Antibody variants against ribosomal protein uL29

The target was uL29, a protein of the large ribosomal subunit, from Parabacteroides distasonis. Its site was a mostly helical surface, formed by stretches near both ends of the sequence, that mixed charged and aliphatic side chains.

Target sequence: MKIAEIRELSTKELLERVDAEVAAYDQKKINHSISPMDNPSQIKQQRRLIARMKTELRQRELNNK

Starting antibody Fv: VH: EVQLVQSGAEVKKPGASVKVSCKASGYTLSSYIMHWVRQAPGQGLEWIGYIFQEIDFITYRRKFQGRVTMTADTSTSTVYMELSSLRSEDTAVYYCAREYKRGFGGFGLDYWGQGTLVTVSS VL: DVQVTQSPSSLSASVGDRVTITCRSSQSLLLYSGKNSLSWYLHKPGKAPQLLIYEASTRLSGVPDRFSGSGSGTDFTLTISSLQPEDFATYYCQQGSGNSTTFGQGTKVEIK

The predicted pose of the binder on its target:
């Protein structure tokens, strides 16, 4: 998901997407520790996506004040 | 069965603070957005703010910024709303309400607490 | 800073009447997902509000099918196809598009 697409999400859409991506990320970490056949760059890319989305949420919190 | 049970009615003087609790059962508190909404006598519904514990996101309506604090205690499945510097116009019934969870999309408040009357009188 | 305005502010109707309430938003409520962030509530004095419609047109499970929601973008409608005695109440729309949510001012439906 590109940065431009993240900015198009409403705050509630972004909150739900972060929640879903965190759950998926946690499941990938569990699967990788059990069967490390996955591409580790997918886990790294997902972690970076989550970080970008949380940064956008933080900016929206600051702008709401 | 989803239930939201709020603390009892409060009588306060101007300048005081009130802390209303909302105990959730039948679901995982941290996984849903919790709103606070009030209705003053003769007025419509007024949104105060919401908390999403799972990702530590809290937002308040601008008019309440600086006077309201929302917290959650997942170990007791309870959300709190504290309103400080009370005035007579803060007299209202205060509700907690859970936001319906769906993937991406619009939302509604599907379960409500019974309401807590806060009376601010001099 | 999305504002929603309901029309009318009040109406009188008889049992069996078709009732239409509108909600207009200052900004589009059409989300990236293609869904509209608008909900409708019924509220009676002394009771908590009840969710009727979410995502503009989706009826909550257990809500009678005489209630329907329609519209997209900025203009939305709640329709009660045949008003029942228990339907005399105040109705609210709510937008939920972002950091803040706002309710319309309400529409009181009174018995004629």
């Amino acid at each position: 998901m590109k940065i431009a697409e993240i900015r198009e999400l409403s705050t509630k859409e972004l909150l739900e997407r972060v929640d879903a991506e965190v759950a998926a990320y946690d499941q990938k970490k569990i699967n990788h520790s059990i069967s490390p056949m996955d591409n580790p760059s997918q886990i790294k890319q997902q972690r970076r996506l989550i970080a970008r989305m949380k940064t956008e949420l933080r900016q929206r919190e600051l702008n709401n004040k | 069965e989803v239930q939201l049970v709020q603390s009892g009615a409060e009588v306060k003087k101007p300048g005081a603070s009130v802390k209303v609790s909302c105990k959730a059962s039948g679901y995982t508190l941290s996984s849903y957005i919790m709103h606070w909404v009030r209705q003053a006598p003769g007025q419509g519904l007024e949104w105060i703010g919401y908390i999403f514990q799972e990702i530590d996101f809290i937002t308040y309506r601008r008019k309440f910024q600086g006077r309201v604090t929302m917290t959650a205690d997942t170990s007791t499945s309870t959300v709190y709303m504290e309103l400080s510097s009370l005035r007579s116009e803060d007299t209202a019934v205060y509700y907690c309400a859970r936001e319906y969870k769906r993937g991406f999309g619009g939302f509604g408040l599907d379960y409500w607490g019974q309401g807590t009357l806060v009376t601010v009188s001099s | 800073d999305v504002q929603v305005t309901q029309s009318p502010s009040s109406l009188s109707a008889s049992v069996g009447d078709r009732v239409t309430i509108t909600c207009r938003s200052s900004q589009s409520l059409l989300l990236y997902s293609g869904k509209n962030s608008l909900s409708w509530y019924l509220h009676k004095p002394g009771k908590a509000p009840q969710l009727l419609i979410y995502e503009a047109s989706t009826r909550l499970s257990g809500v009678p099918d005489r209630f329907s929601g329609s519209g997209s973008g900025t203009d939305f409608t709640l329709t009660i196809s045949s008003l029942q005695p228990e339907d005399f109440a105040t109705y609210y729309c709510q937008q939920g598009s972002g950091n803040s949510t706002t309710f319309g001012q309400g529409t009181k439906v009174e018995i004629k």

All structures and binding outcomes here were predicted, and none was measured. Antibody residues are marked HC (heavy chain) or LC (light chain), and unmarked residues belong to the target. Numbering runs sequentially along each chain. Each mutant was built on and compared with the current lead, initially the starting Fv.

The first mutant, LC L31Y with LC N99E, was predicted to bind far more weakly. LC Leu31 had rested against Glu13, while LC Asn99 had hydrogen-bonded to Thr11 and the Arg60 backbone. The mutant could not be placed reliably. A new acid near Glu61 may have been repelled, but neither edit was tested alone.

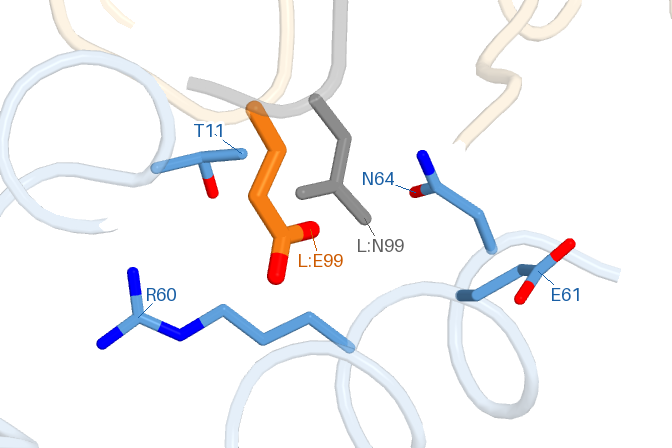
LC N99E near Thr11, Arg60, Glu61 and Asn64, with the old side chain gray, the new one orange and target residues blue. Dashes in these pictures mark polar contacts in a single prediction; the text goes by what most predictions agree on, which may be fewer bonds.

Combining HC T59N, LC S33R and LC G98N was computed to be strongly unfavorable. HC Thr59 had hydrogen-bonded to Asn64 and LC Ser33 to Glu13, and LC Gly98 had grazed Thr11. Without a trustworthy new complex, the cause remained open.

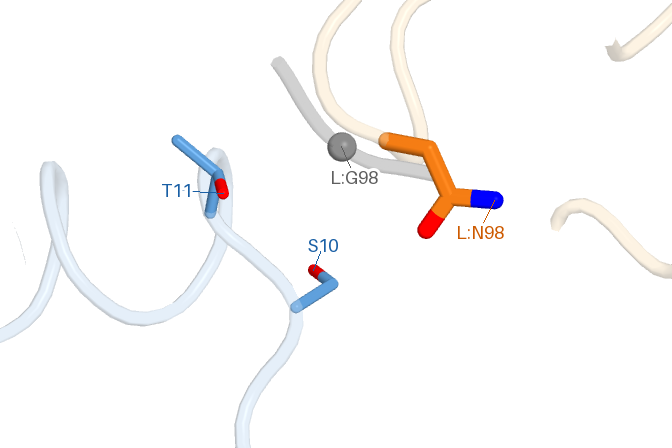
LC G98N beside Ser10 and Thr11.

HC F52Y left predicted binding about the same and was not kept. This CDR-H2 ring still lay against Leu15 and Asp19, and its added hydroxyl allowed a hydrogen bond to Asp19. HC Ile55 lost contact with Val18, which may have offset that gain.

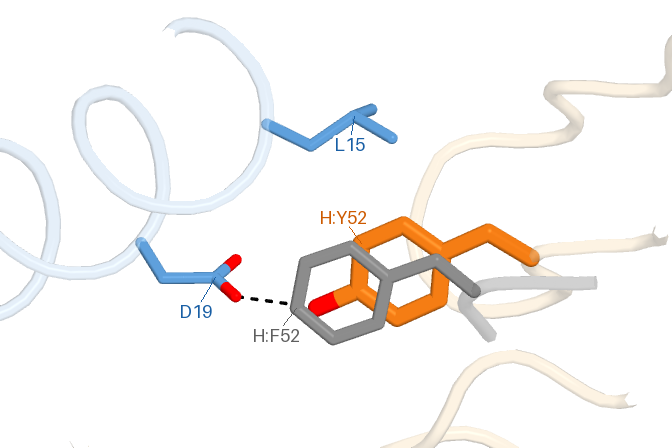
HC F52Y with Leu15 and Asp19.

LC Y32R, LC G98A and LC N99I together were computed to be neutral and were set aside. In CDR-L1, LC Arg32 traded the tyrosine's Leu9 contact for a salt bridge to Glu8. LC Ile99 packed against Thr11, Glu61 and Asn64 without the asparagine's hydrogen bonds, and LC Ala98 only brushed Thr11. HC Tyr50 and HC Ile55 came away from Leu15, so gains and losses perhaps cancelled.

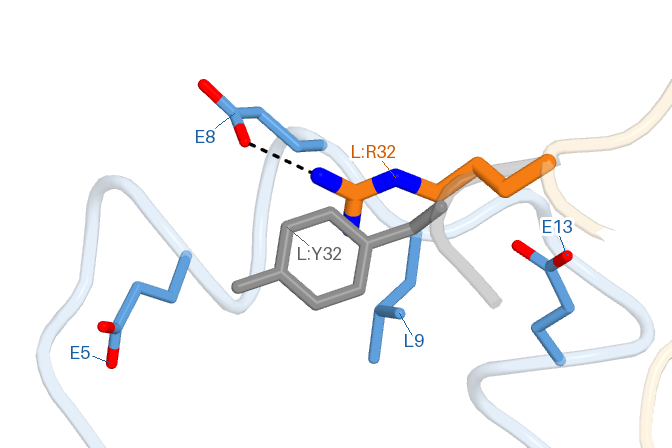
LC Y32R near Glu5, Glu8, Leu9 and Glu13.

The mutant carrying LC Y32S, LC S97I and LC N99M was predicted to bind more tightly and became the current lead. LC Ser32 gave up packing against Glu8 and Leu9 but added a hydrogen bond to Glu13. In CDR-L3, where LC Ser97 had hardly reached the target, LC Ile97 met Ser10 and formed a backbone-to-backbone hydrogen bond with Lys12. The long, flexible LC Met99 lay across Thr11, Arg60, Glu61 and Asn64. The three edits shared the credit at this stage.

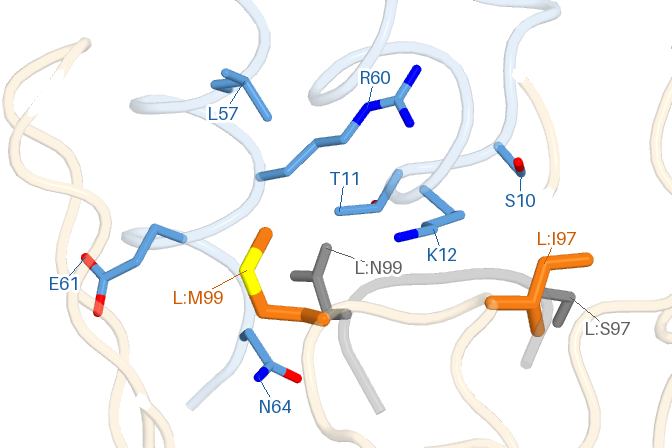
LC N99M and LC S97I among target residues including Ser10, Thr11, Lys12, Arg60 and Glu61.

HC G105S with HC G106L was computed to be highly unfavorable. These CDR-H3 glycines had made backbone hydrogen bonds to Glu16 and Lys12, respectively. Replacing them may have altered the loop's shape, though no dependable pose emerged to show it.

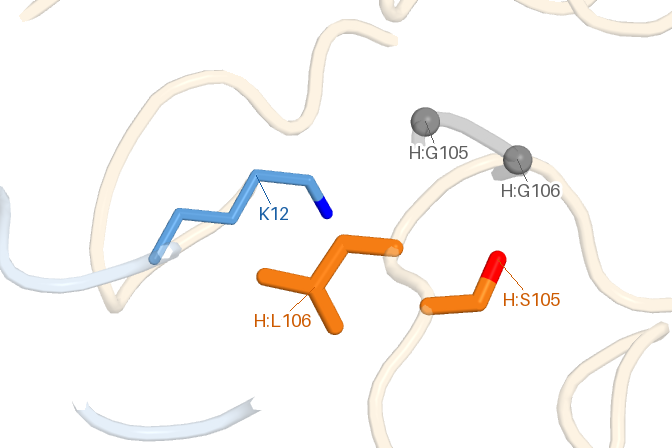
HC G106L and HC G105S near Lys12, with the old binder laid onto the new pose.

With HC E54R, the antibody was predicted to bind more tightly, and this mutant became the current lead. HC Glu54 in CDR-H2 had sat near the like charge of Asp26, whereas HC Arg54 formed a salt bridge with Asp19. Turning repulsion into attraction along this acidic stretch was the likely explanation.

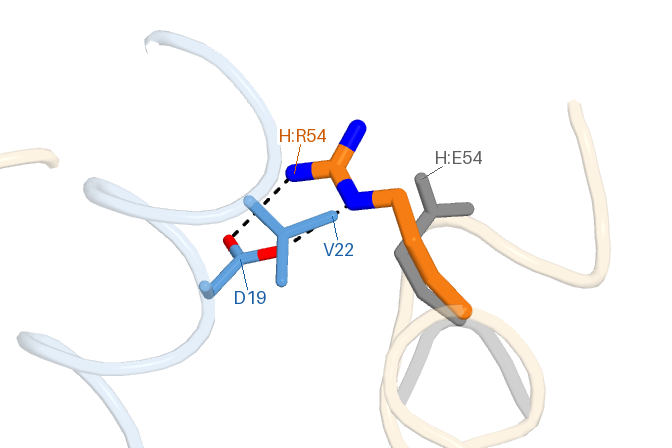
HC E54R with Asp19 and Val22.

HC F57N, LC S32Y and LC G96Q gave a mutant predicted to bind much more weakly. HC Phe57 had covered Leu15, Leu57 and Glu61, LC Ser32 had bonded to Glu13, and LC Gly96 had skimmed Lys12. Losing an aromatic ring against two leucines was a plausible cost, but the new pose was uncertain and the edits were not separated.

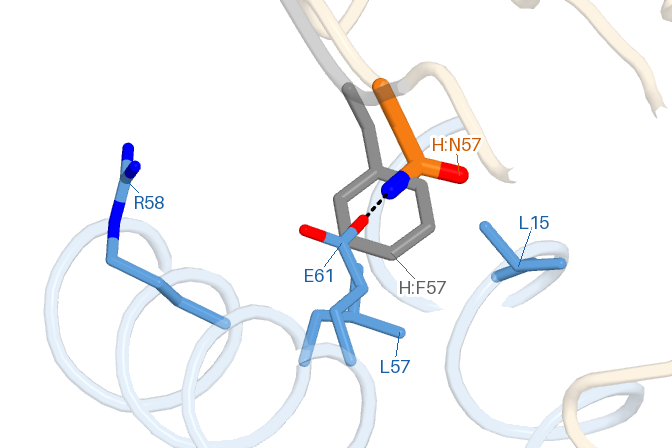
HC F57N with Leu15, Leu57, Arg58 and Glu61.

The set of HC I55W, HC T59K and LC M99T was computed to be very unfavorable. HC Ile55 had fitted against Val18 and Asp19, HC Thr59 had made only glancing contact, and LC Met99 had spanned both stretches of the site. Crowding by tryptophan or threonine's shorter reach could have contributed, but there was no reliable complex to inspect.

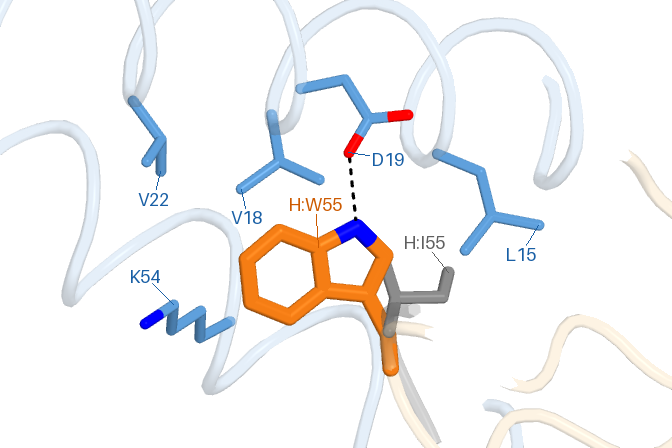
HC I55W near Leu15, Val18, Asp19, Val22 and Lys54, with the old binder superposed on the new pose.

HC I55K alone was predicted to bind far more weakly, and no convincing pose resulted. The isoleucine had joined its packing to a backbone hydrogen bond with Lys54. A charged side chain probably suited the nonpolar surface around Val18 poorly, even with Asp19 nearby and a positive charge favored one position earlier.

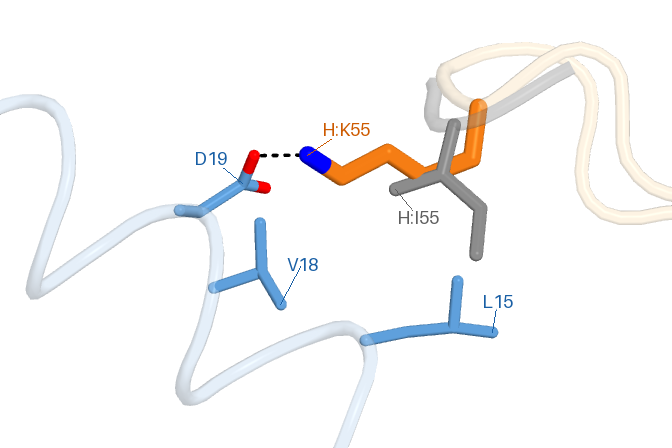
HC I55K near Leu15, Val18 and Asp19, with the old binder laid onto the new pose.

LC L31N made little difference to predicted binding and was dropped. The leucine had touched Lys12 and Glu13, while the asparagine kept only Glu13. Backbone hydrogen bonds to Lys12 were lost elsewhere, possibly balanced by new bonds from HC Ile58 to Arg58 and HC Thr59 to Glu61.

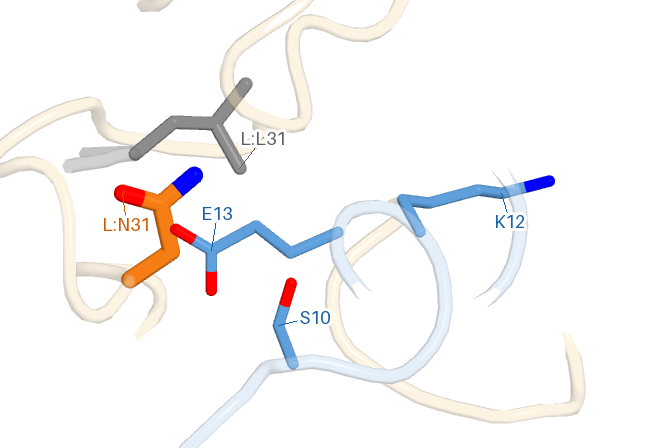
LC L31N beside Ser10, Lys12 and Glu13.

Pairing HC G105S with LC G98A was computed to be neutral, so the current lead stood. HC Ser105 lost the glycine's backbone bond to Glu16, LC Ala98 stayed at the edge of Thr11, and HC Arg62 gained a hydrogen bond to the Asn64 backbone.

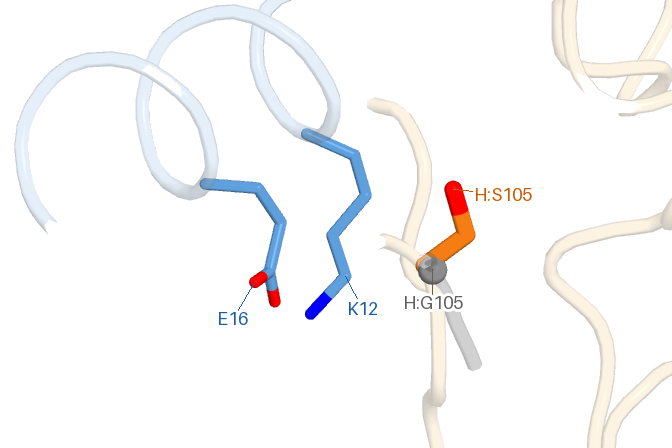
HC G105S with Lys12 and Glu16.

The HC G106Y mutant was predicted to bind about as tightly as the current lead and was not retained. The backbone bond to Lys12 survived, but the ring found nothing to rest on. New hydrogen bonds from framework residues HC Arg62 and HC Gln65 brought no evident benefit.

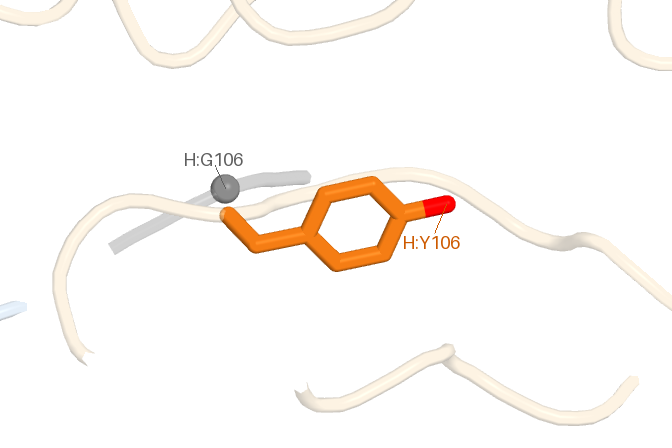
HC G106Y, with no target residue close enough to be drawn.

HC G106L plus LC T101R was computed to be favorable and became the current lead. HC Leu106 kept the backbone bond to Lys12, added one to Glu16, and packed against Leu15 and Glu16. LC Arg101 just reached Leu15, where the threonine had made no steady contact. HC Phe104 settled onto Asp19 and Ala23, although HC Glu99 lost its salt bridge to Lys12. Better CDR-H3 packing may have driven the gain, but neither edit was isolated, and the same leucine had fared badly alongside HC G105S.

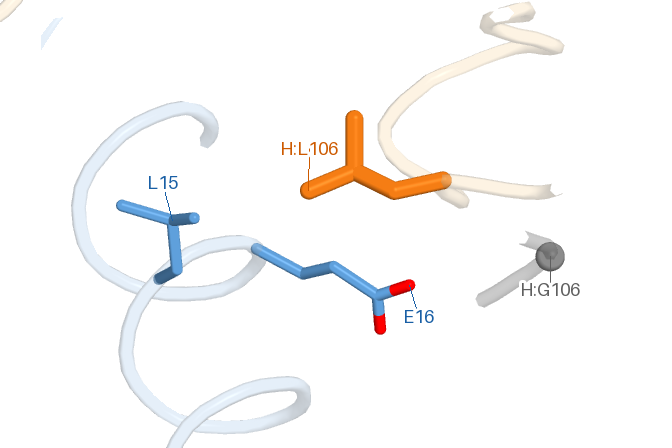
HC G106L with Leu15 and Glu16, the old binder superposed on the new pose.

On its own, LC G98A was predicted to bind more tightly, and it joined the current lead. The alanine lightly touched Lys65 as well as Thr11. HC Arg62 gained a bond to the Leu62 backbone, while LC Met99 lost Arg60 and LC Ser100 lost Asn64. These contacts did not clearly explain the gain.

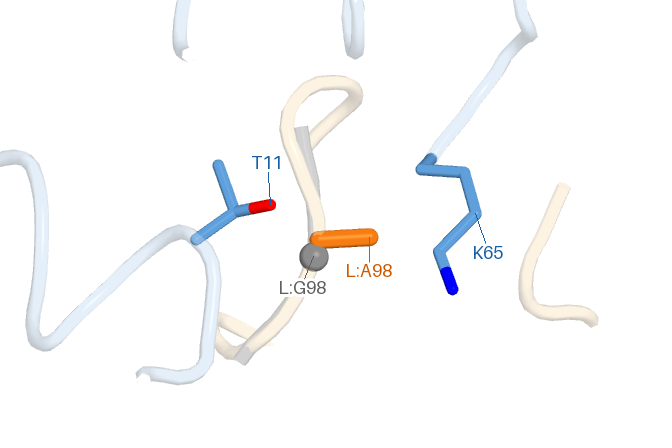
LC G98A with Thr11 and Lys65.

The reversion LC M99N was computed to be unfavorable and was discarded. The methionine had packed against Thr11, Leu57 and Glu61, with a backbone bond to Lys65. The asparagine kept the Thr11 contact and hydrogen-bonded to the Leu57 backbone, which apparently could not replace the broader packing.

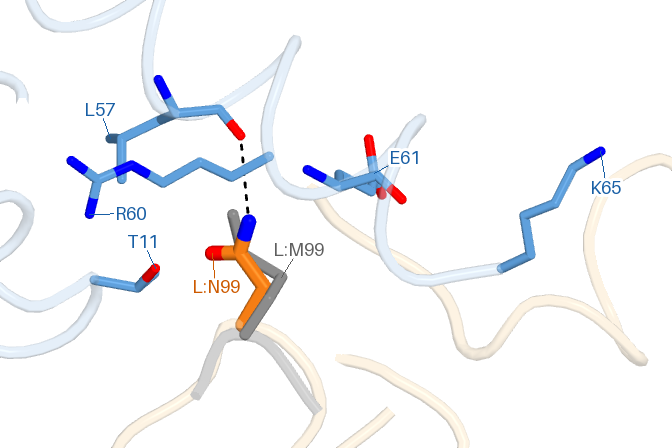
LC M99N among Thr11, Leu57, Arg60, Glu61 and Lys65.

HC G105H with LC S32H left predicted binding essentially unchanged, and neither was kept. HC His105 hydrogen-bonded to Glu16, which the glycine had only grazed, and LC His32 preserved the serine's bonds to Glu13 while adding packing. HC Arg62 lost its bond to Leu62, perhaps offsetting these additions.

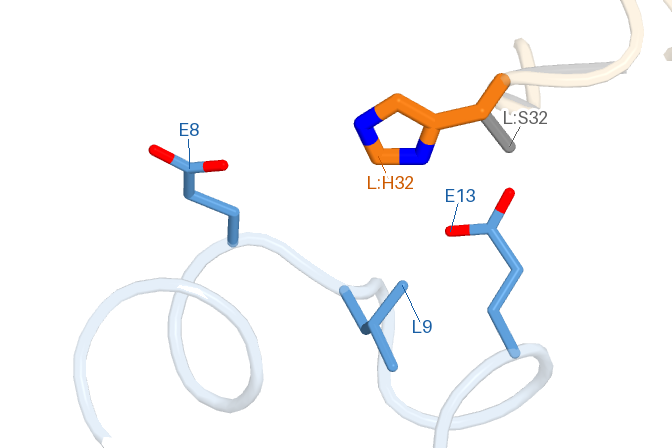
LC S32H near Glu8, Leu9 and Glu13.

The best design overall carried HC E54R and G106L with LC Y32S, S97I, G98A, N99M and T101R. It was predicted to bind far more tightly than the start, with a confidently modelled interface.

Final sequence: VH: EVQLVQSGAEVKKPGASVKVSCKASGYTLSSYIMHWVRQAPGQGLEWIGYIFQRIDFITYRRKFQGRVTMTADTSTSTVYMELSSLRSEDTAVYYCAREYKRGFGLFGLDYWGQGTLVTVSS VL: DVQVTQSPSSLSASVGDRVTITCRSSQSLLLSSGKNSLSWYLHKPGKAPQLLIYEASTRLSGVPDRFSGSGSGTDFTLTISSLQPEDFATYYCQQGIAMSRTFGQGTKVEIK

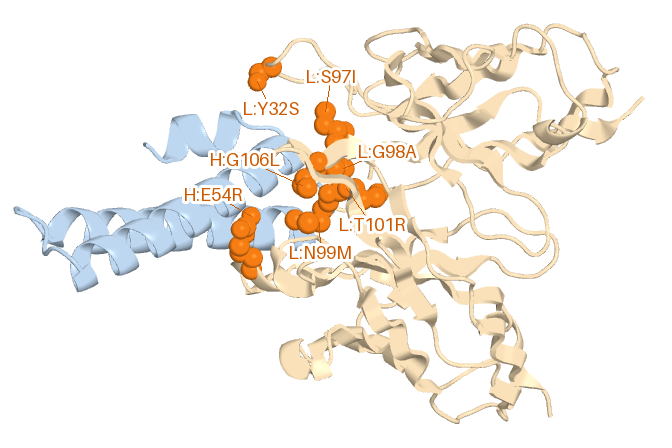
The whole final complex, with the target pale blue, the binder pale orange and side chains that differ from the start as orange spheres.

On the heavy chain, the predictions favored positive charge facing Asp19 and nonpolar packing around it. HC Arg54 and HC Lys101 supplied the salt bridges, and aliphatic HC Ile55 covered Val18 and Val22. HC Phe52 and HC Leu106 met Leu15, HC Phe104 lay over Ala20 and Ala23, and HC Phe57 rested on Leu57 and Arg58. Single edits supported HC Arg54 and HC Ile55 most directly, while HC Leu106 was favored only in company with LC Arg101.

On the light chain, they favored long, nonpolar LC Met99 against Thr11, Leu57 and Glu61, with small LC Ala98 beside it. A hydrogen-bonding side chain at LC 32 facing Glu13 and nonpolar LC Ile97 against Ser10 were supported only as part of a group. The clearest things to avoid were an acid at HC 54, lysine at HC 55 and asparagine at LC 99. Extra hydrogen bonds often left predicted binding unchanged, so they were a poor reason by themselves to keep an edit.